Scientist: The target is a bacterial four helix bundle protein: MVGSYERLEVWERAHALALRIYAVTRNFPRAELYGLVSQLRRAAVGVPTNIAEGQSRASRKDYLRFCFIARGSLSELTYLLRLARDLGYVSVEDYTSAVEECDRVGRMLNGLMNYLGKSQVARV

The starting nanobody, numbered sequentially along its chain, is: EVQLQASGGGLVQAGGSLRLSCAASGSFYGIVSMAWYRQSPGKERELVAKSAGPLTYLADSVKGRFTISNDAAKNTVDLQMNSLKPEDTAVYYCNARVLTVSASGTSDYDVWGQGTQVTVSS

Folding the sequences together gives this model.
Amino acid sequence: MVGSYERLEVWERAHALALRIYAVTRNFPRAELYGLVSQLRRAAVGVPTNIAEGQSRASRKDYLRFCFIARGSLSELTYLLRLARDLGYVSVEDYTSAVEECDRVGRMLNGLMNYLGKSQVARV
Amino acid sequence: EVQLQASGGGLVQAGGSLRLSCAASGSFYGIVSMAWYRQSPGKERELVAKSAGPLTYLADSVKGRFTISNDAAKNTVDLQMNSLKPEDTAVYYCNARVLTVSASGTSDYDVWGQGTQVTVSS
């Protein structure tokens, strides 16, 4: 069963990931400030903000819906990280660490979503 | 490089109140969360309360009696403990999850304070 602490832990890890993305993108070329930097940071922030929004809702259906949105942001972030690495903006070390955290948040988020889906399903 | 300094413990009668305070100092990029744990003799350390951005957690055993608050400007977290019971007797540890940036990359890890004794007499 996913308790209140585990739900907070998903947010905690997502927030750490967002901080990591801000740190990683600090030294990108100025030409990317309103391009790739903005996109990476928006995707990263979209993960914890949507988790928090869902948790604040009374309905499990709404909670699950926001979790789907958060997972979408996480997928976008994962792609943008790959692009940043391929363009030479992110070191292999920073890329690997960030992707590992994306994977970790993804697994935790999927666990939460499975719990919410089971609780929503009628007992028959 | 990151240090946590906790204060506010002591001896108090059942029904009384104590306030614990913890301050983070040193070099870090950001604080992910701050928390209070406790450990009684012969038991494992347990989470009492955590503050993580807009979210808070309180263990069931302390809900309605304890409150956690933070001051992000000072990097502090406080635990207000009211209606104390003998079973609240423990060493209380401040914890922070911090993110750091170095030449070798970014990392996040837990930092622990040295602990402060809380003793509740009946």

Colleague: Every structure and outcome here is computed, and none has been confirmed by experiment.

Scientist: Would you expect Y57L to help this binder engage the target?

Colleague: No, predicted engagement is about the same, so we keep the starting design. Tyrosine and leucine at this CDR2 position both rest against the target's Y5, which suggests the contact needs no aromatic ring.

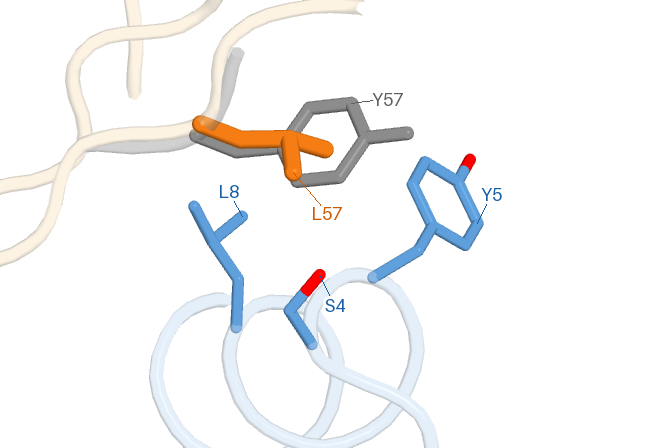
Y57L is shown near target S4, Y5 and L8, with the old side chain gray, the new one orange and target residues blue. The close-ups each come from a single predicted structure, whose polar contacts are dashed; some don't hold up in repeat predictions, and the text doesn't count them.

Scientist: Can you tell me whether G53F damages the interface?

Colleague: Yes, predicted binding suffers badly. The binder's G53, in CDR2, only grazes the target's W11, and with phenylalanine there is no reliable pose. The ring may not fit, or the loop may need glycine's backbone freedom.

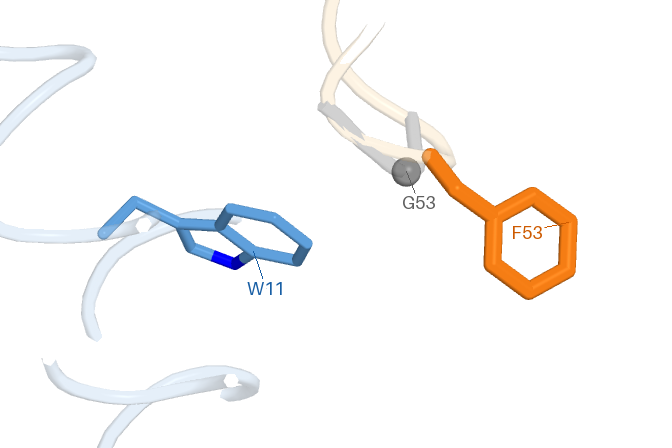
G53F is shown beside target W11.

Scientist: What's L55K likely to do to binding?

Colleague: Likely diminish it. Leucine in this CDR2 position sits against target L8, W11 and Q55, while the lysine variant cannot be placed with confidence. A charge is probably unwelcome on that largely nonpolar patch.

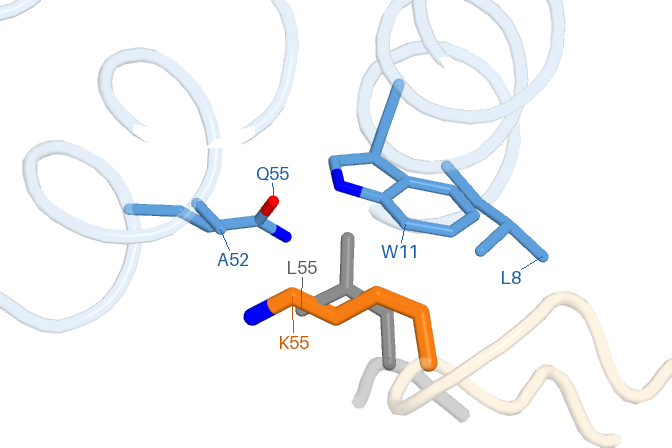
L55K is shown with target L8, W11, A52 and Q55.

Scientist: Would L99I, in CDR3, help or hurt the interaction?

Colleague: Neither, really, in the prediction. Leucine meets target L19 and R20, whereas isoleucine meets A16 and L19. The similarly sized side chains seem to trade one contact for another.

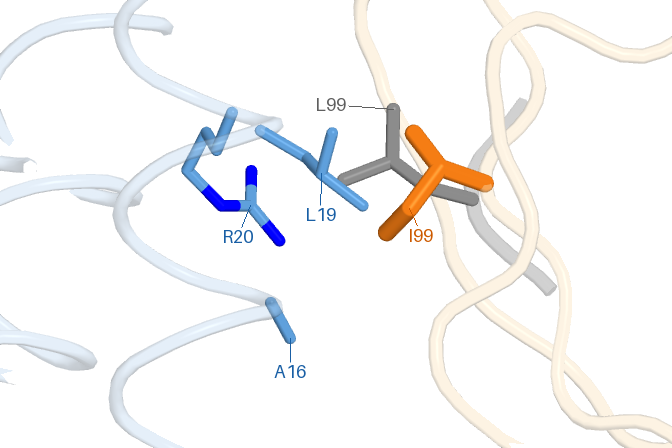
L99I is shown with target A16, L19 and R20.

Scientist: Would S107T be a step backward?

Colleague: No, the prediction is more like standing still. This CDR3 serine only brushes target R20, and threonine makes no lasting contact. The neighboring binder residue T106 loses a hydrogen bond to R20, at no evident cost.

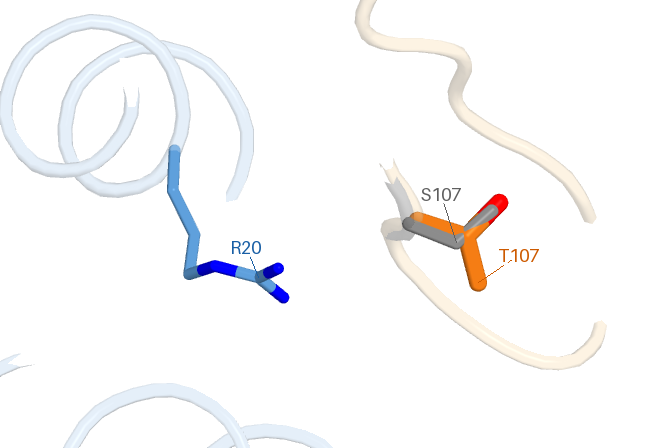
S107T is shown near target R20.

Scientist: Would you expect T106R to help engagement?

Colleague: No, it is predicted to hinder it severely. The binder's T106 hydrogen bonds to target R20, including through the backbone, and with arginine no dependable pose emerges. A long, positive side chain beside another arginine plausibly brings crowding and repulsion.

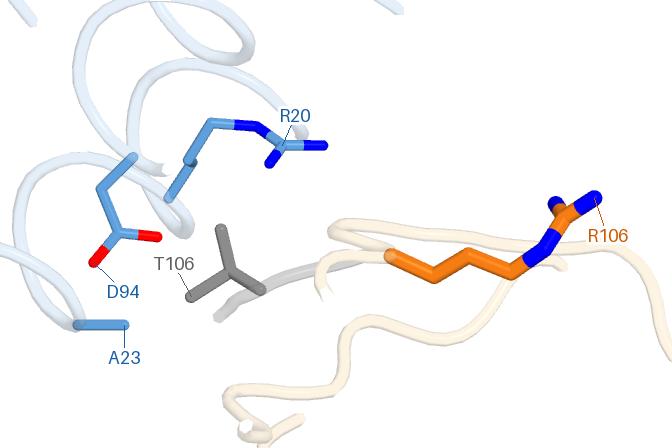
T106R is laid onto the earlier design's pose, near target R20, A23 and D94.

Scientist: Does L99F damage the interface?

Colleague: No, it likely benefits binding, and this variant becomes the best design so far. Phenylalanine keeps leucine's partners, target L19 and R20, and its larger surface may cover them more fully. Elsewhere, binder D108 loses its salt bridge to R20, but also its unfavorable closeness to target E101.

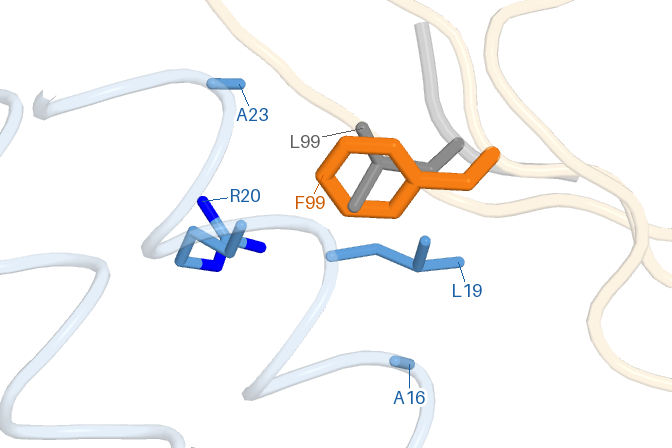
L99F is shown with target A16, L19, R20 and A23.

Scientist: With F99 in place, what's V101L likely to do?

Colleague: Likely nothing, so valine stays. It lightly touches target A23 and R26 from CDR3, while leucine settles against A23. Binder K50 also stops packing against target E12, and the changes bring no net gain.

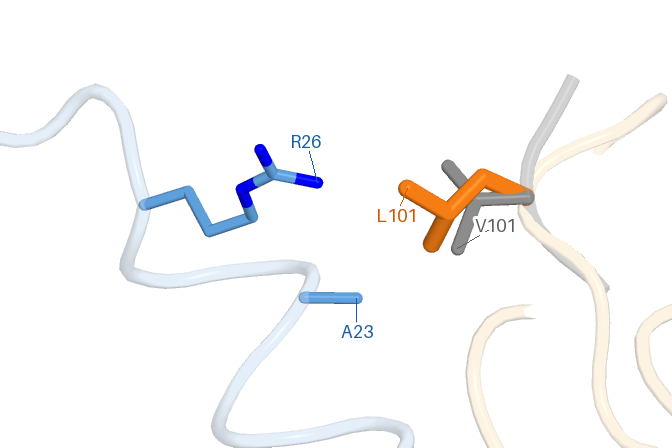
V101L is shown with target A23 and R26.

Scientist: Would L55M and F99H together help or hurt?

Colleague: Hurt, according to the prediction. Methionine retains leucine's contacts with target L8, W11 and Q55, but histidine gives up L19 and R20 for A16. Binder V32 and V101 pick up target H15 and R20, respectively, while K50 loses its packing on E12. The more polar histidine is a plausible cause, though this variant cannot separate the two mutations.

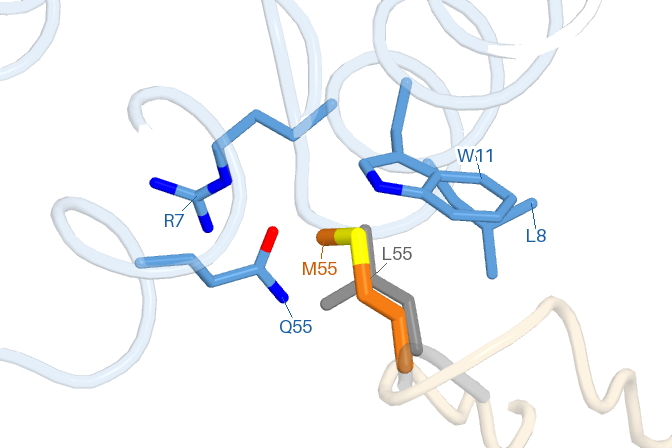
L55M is shown with target R7, L8, W11 and Q55.

Scientist: Would F99M be a step backward?

Colleague: No, predicted binding holds level, and phenylalanine stays. Methionine preserves the contacts with target L19 and R20 and adds A16. Binder Y29 gains contact with target Y22 and a hydrogen bond to the A23 backbone, while K50 loses its packing on E12. A large hydrophobic side chain at 99 apparently serves even without a ring.

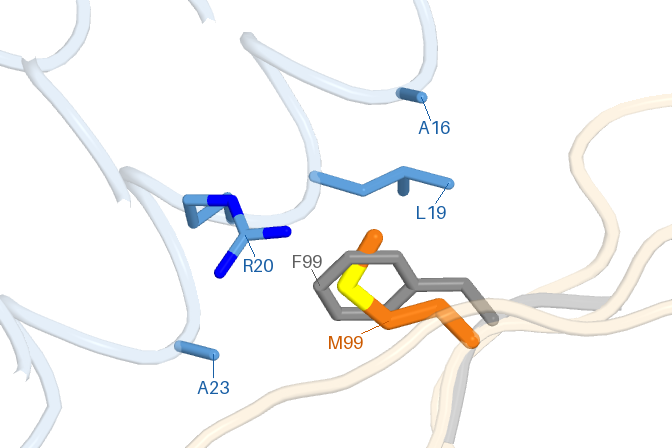
F99M is shown with target A16, L19, R20 and A23.

Scientist: Would you expect G53Q to help engagement?

Colleague: No, it should hinder it greatly. Glycine's light touch on target W11 gives way to a complex with no trustworthy pose. A flexible polar side chain fares as poorly as phenylalanine did, pointing to a need for glycine's size or backbone shape.

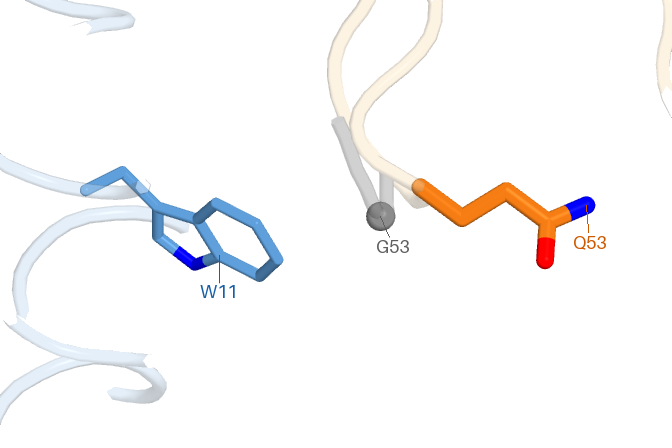
G53Q is shown beside target W11.

Scientist: Can you tell me whether K50M damages the interface?

Colleague: Yes, binding likely suffers a great deal. This CDR2 lysine lies against target L8 and E12 and forms a salt bridge with E12. With methionine, the pose becomes uncertain. Methionine is similarly long but uncharged, so the charge pair is probably what matters.

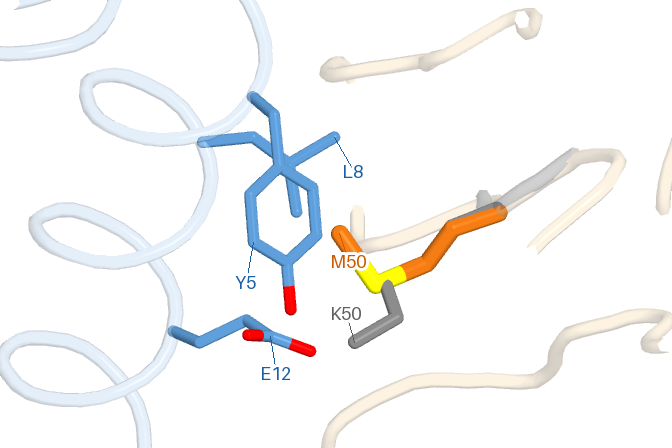
K50M is laid onto the earlier design's pose, with target Y5, L8 and E12.

Scientist: What's Y29L likely to do to binding?

Colleague: Likely weaken it. In the best design so far, this CDR1 tyrosine skims target L19, Y22, A23 and R26. Leucine skims the same residues except Y22. Such faint contacts explain little, but a ring may span this surface better.

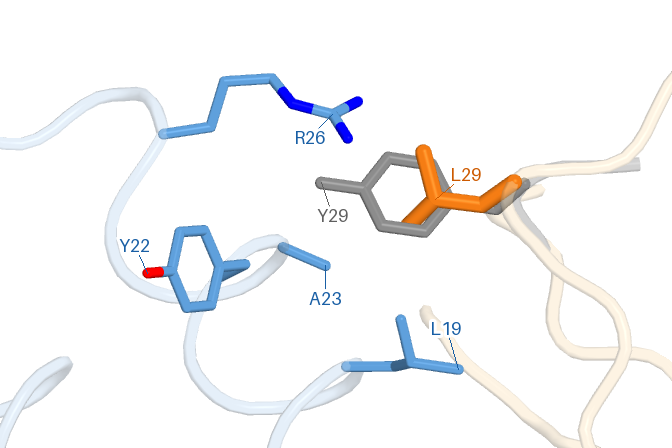
Y29L is shown with target L19, Y22, A23 and R26.

Scientist: Would I31V help or hurt?

Colleague: Neither is predicted, so isoleucine stays. Both residues make only glancing contact with target H15 from CDR1, so the missing methyl group probably has little to do at the interface.

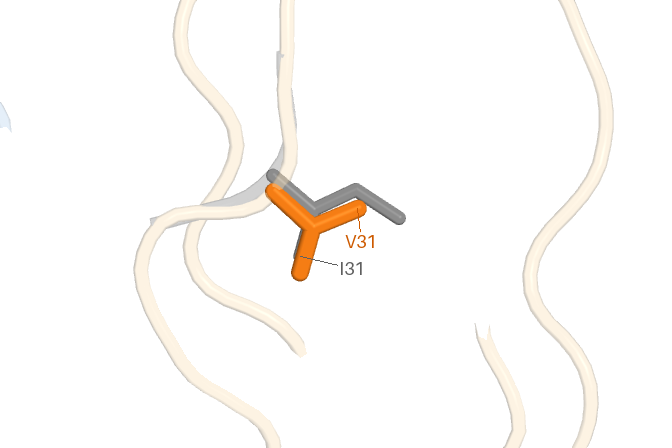
I31V is shown with no target residue close enough to be drawn.

Scientist: Would Y29F together with D108E be a step backward?

Colleague: No, it is a large predicted step forward, and both mutations enter the best design so far. Phenylalanine packs against target L19, Y22, A23 and R26, which tyrosine only skimmed. In CDR3, D108 had no stable contact, whereas E108 forms a salt bridge with target R13. Binder K50 loses its packing on E12. Dropping the hydroxyl may let the ring settle, and glutamate has a longer reach, but neither mutation can be credited alone.

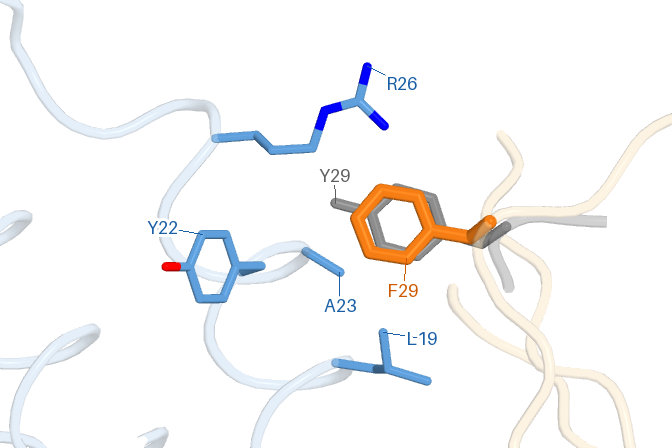
Y29F is shown with target L19, Y22, A23 and R26.

Scientist: On that background, would you expect F99S to help?

Colleague: No, predicted engagement falls sharply. Phenylalanine covered target L19 and R20, while little serine hardly reaches A16 and L19. Binder V32 gains contact with target H15, but F29 loses its packing on L19, Y22 and A23. Hydrophobic bulk at 99 may therefore help seat CDR1 too.

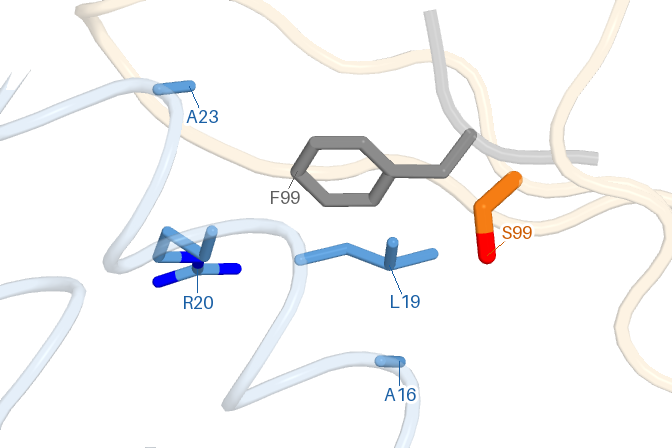
F99S is shown with target A16, L19, R20 and A23.

Scientist: Do G30L and G53T together damage the interface?

Colleague: Yes, predicted binding suffers heavily. The binder's G30, in CDR1, grazes target L19, and G53 grazes W11. With both replaced, no convincing pose is found. Given the other substitutions at 53, G53T could suffice, leaving the effect of G30L unknown.

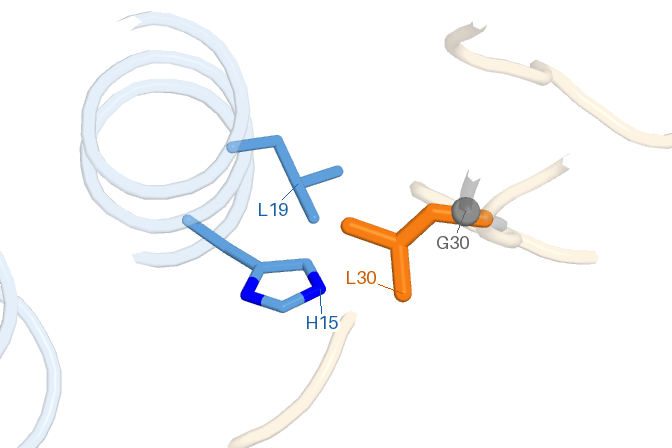
G30L is laid onto the earlier design's pose, near target H15 and L19.

Scientist: What's L55F likely to do to binding?

Colleague: Likely enhance it, and this becomes the best design so far. Phenylalanine keeps leucine's contacts with target L8, W11, A52 and Q55 and extends to R7 and I51. The broader ring seems to fill more of the nonpolar patch where lysine fared poorly.

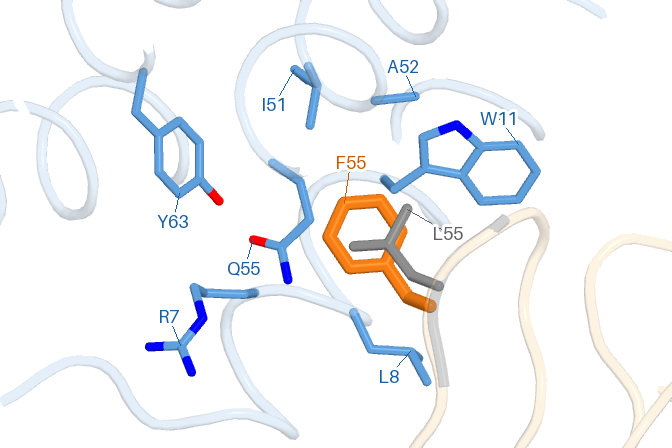
L55F is shown with target R7, L8, W11, I51, A52, Q55 and Y63.

Scientist: Which design is best overall?

Colleague: The one carrying Y29F, L55F, L99F and D108E, which has a confidently modelled interface and is predicted to bind far better than the start: EVQLQASGGGLVQAGGSLRLSCAASGSFFGIVSMAWYRQSPGKERELVAKSAGPFTYLADSVKGRFTISNDAAKNTVDLQMNSLKPEDTAVYYCNARVFTVSASGTSEYDVWGQGTQVTVSS

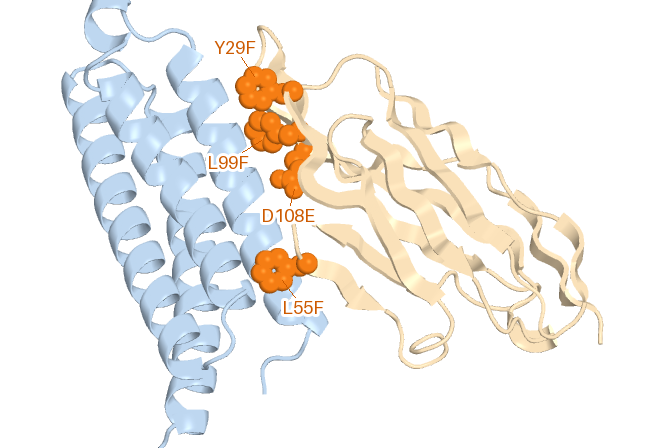
The whole final complex is shown with the target pale blue, the binder pale orange and side chains that differ from the start as orange spheres.

Scientist: So what does this target want from a binder?

Colleague: The predictions favor large hydrophobic side chains on two helical patches. Binder F55 covers the one around target L8, W11 and I51. Binder F99, where methionine also serves, and F29 cover the stretch from target L19 to R26.

They also favor complementary polar partners: binder K50 pairs with target E12, supported by a hydrogen bond from S33, and T106 hydrogen bonds to target R20. Binder E108 pairs with target R13, though its benefit is only seen together with F29.

Binder positions 31, 57, 101 and 107 tolerate the modest swaps tried, without gain. The predictions argue against replacing G53, removing the charge at 50, or placing lysine at 55, arginine at 106, leucine at 29 or a small polar residue at 99.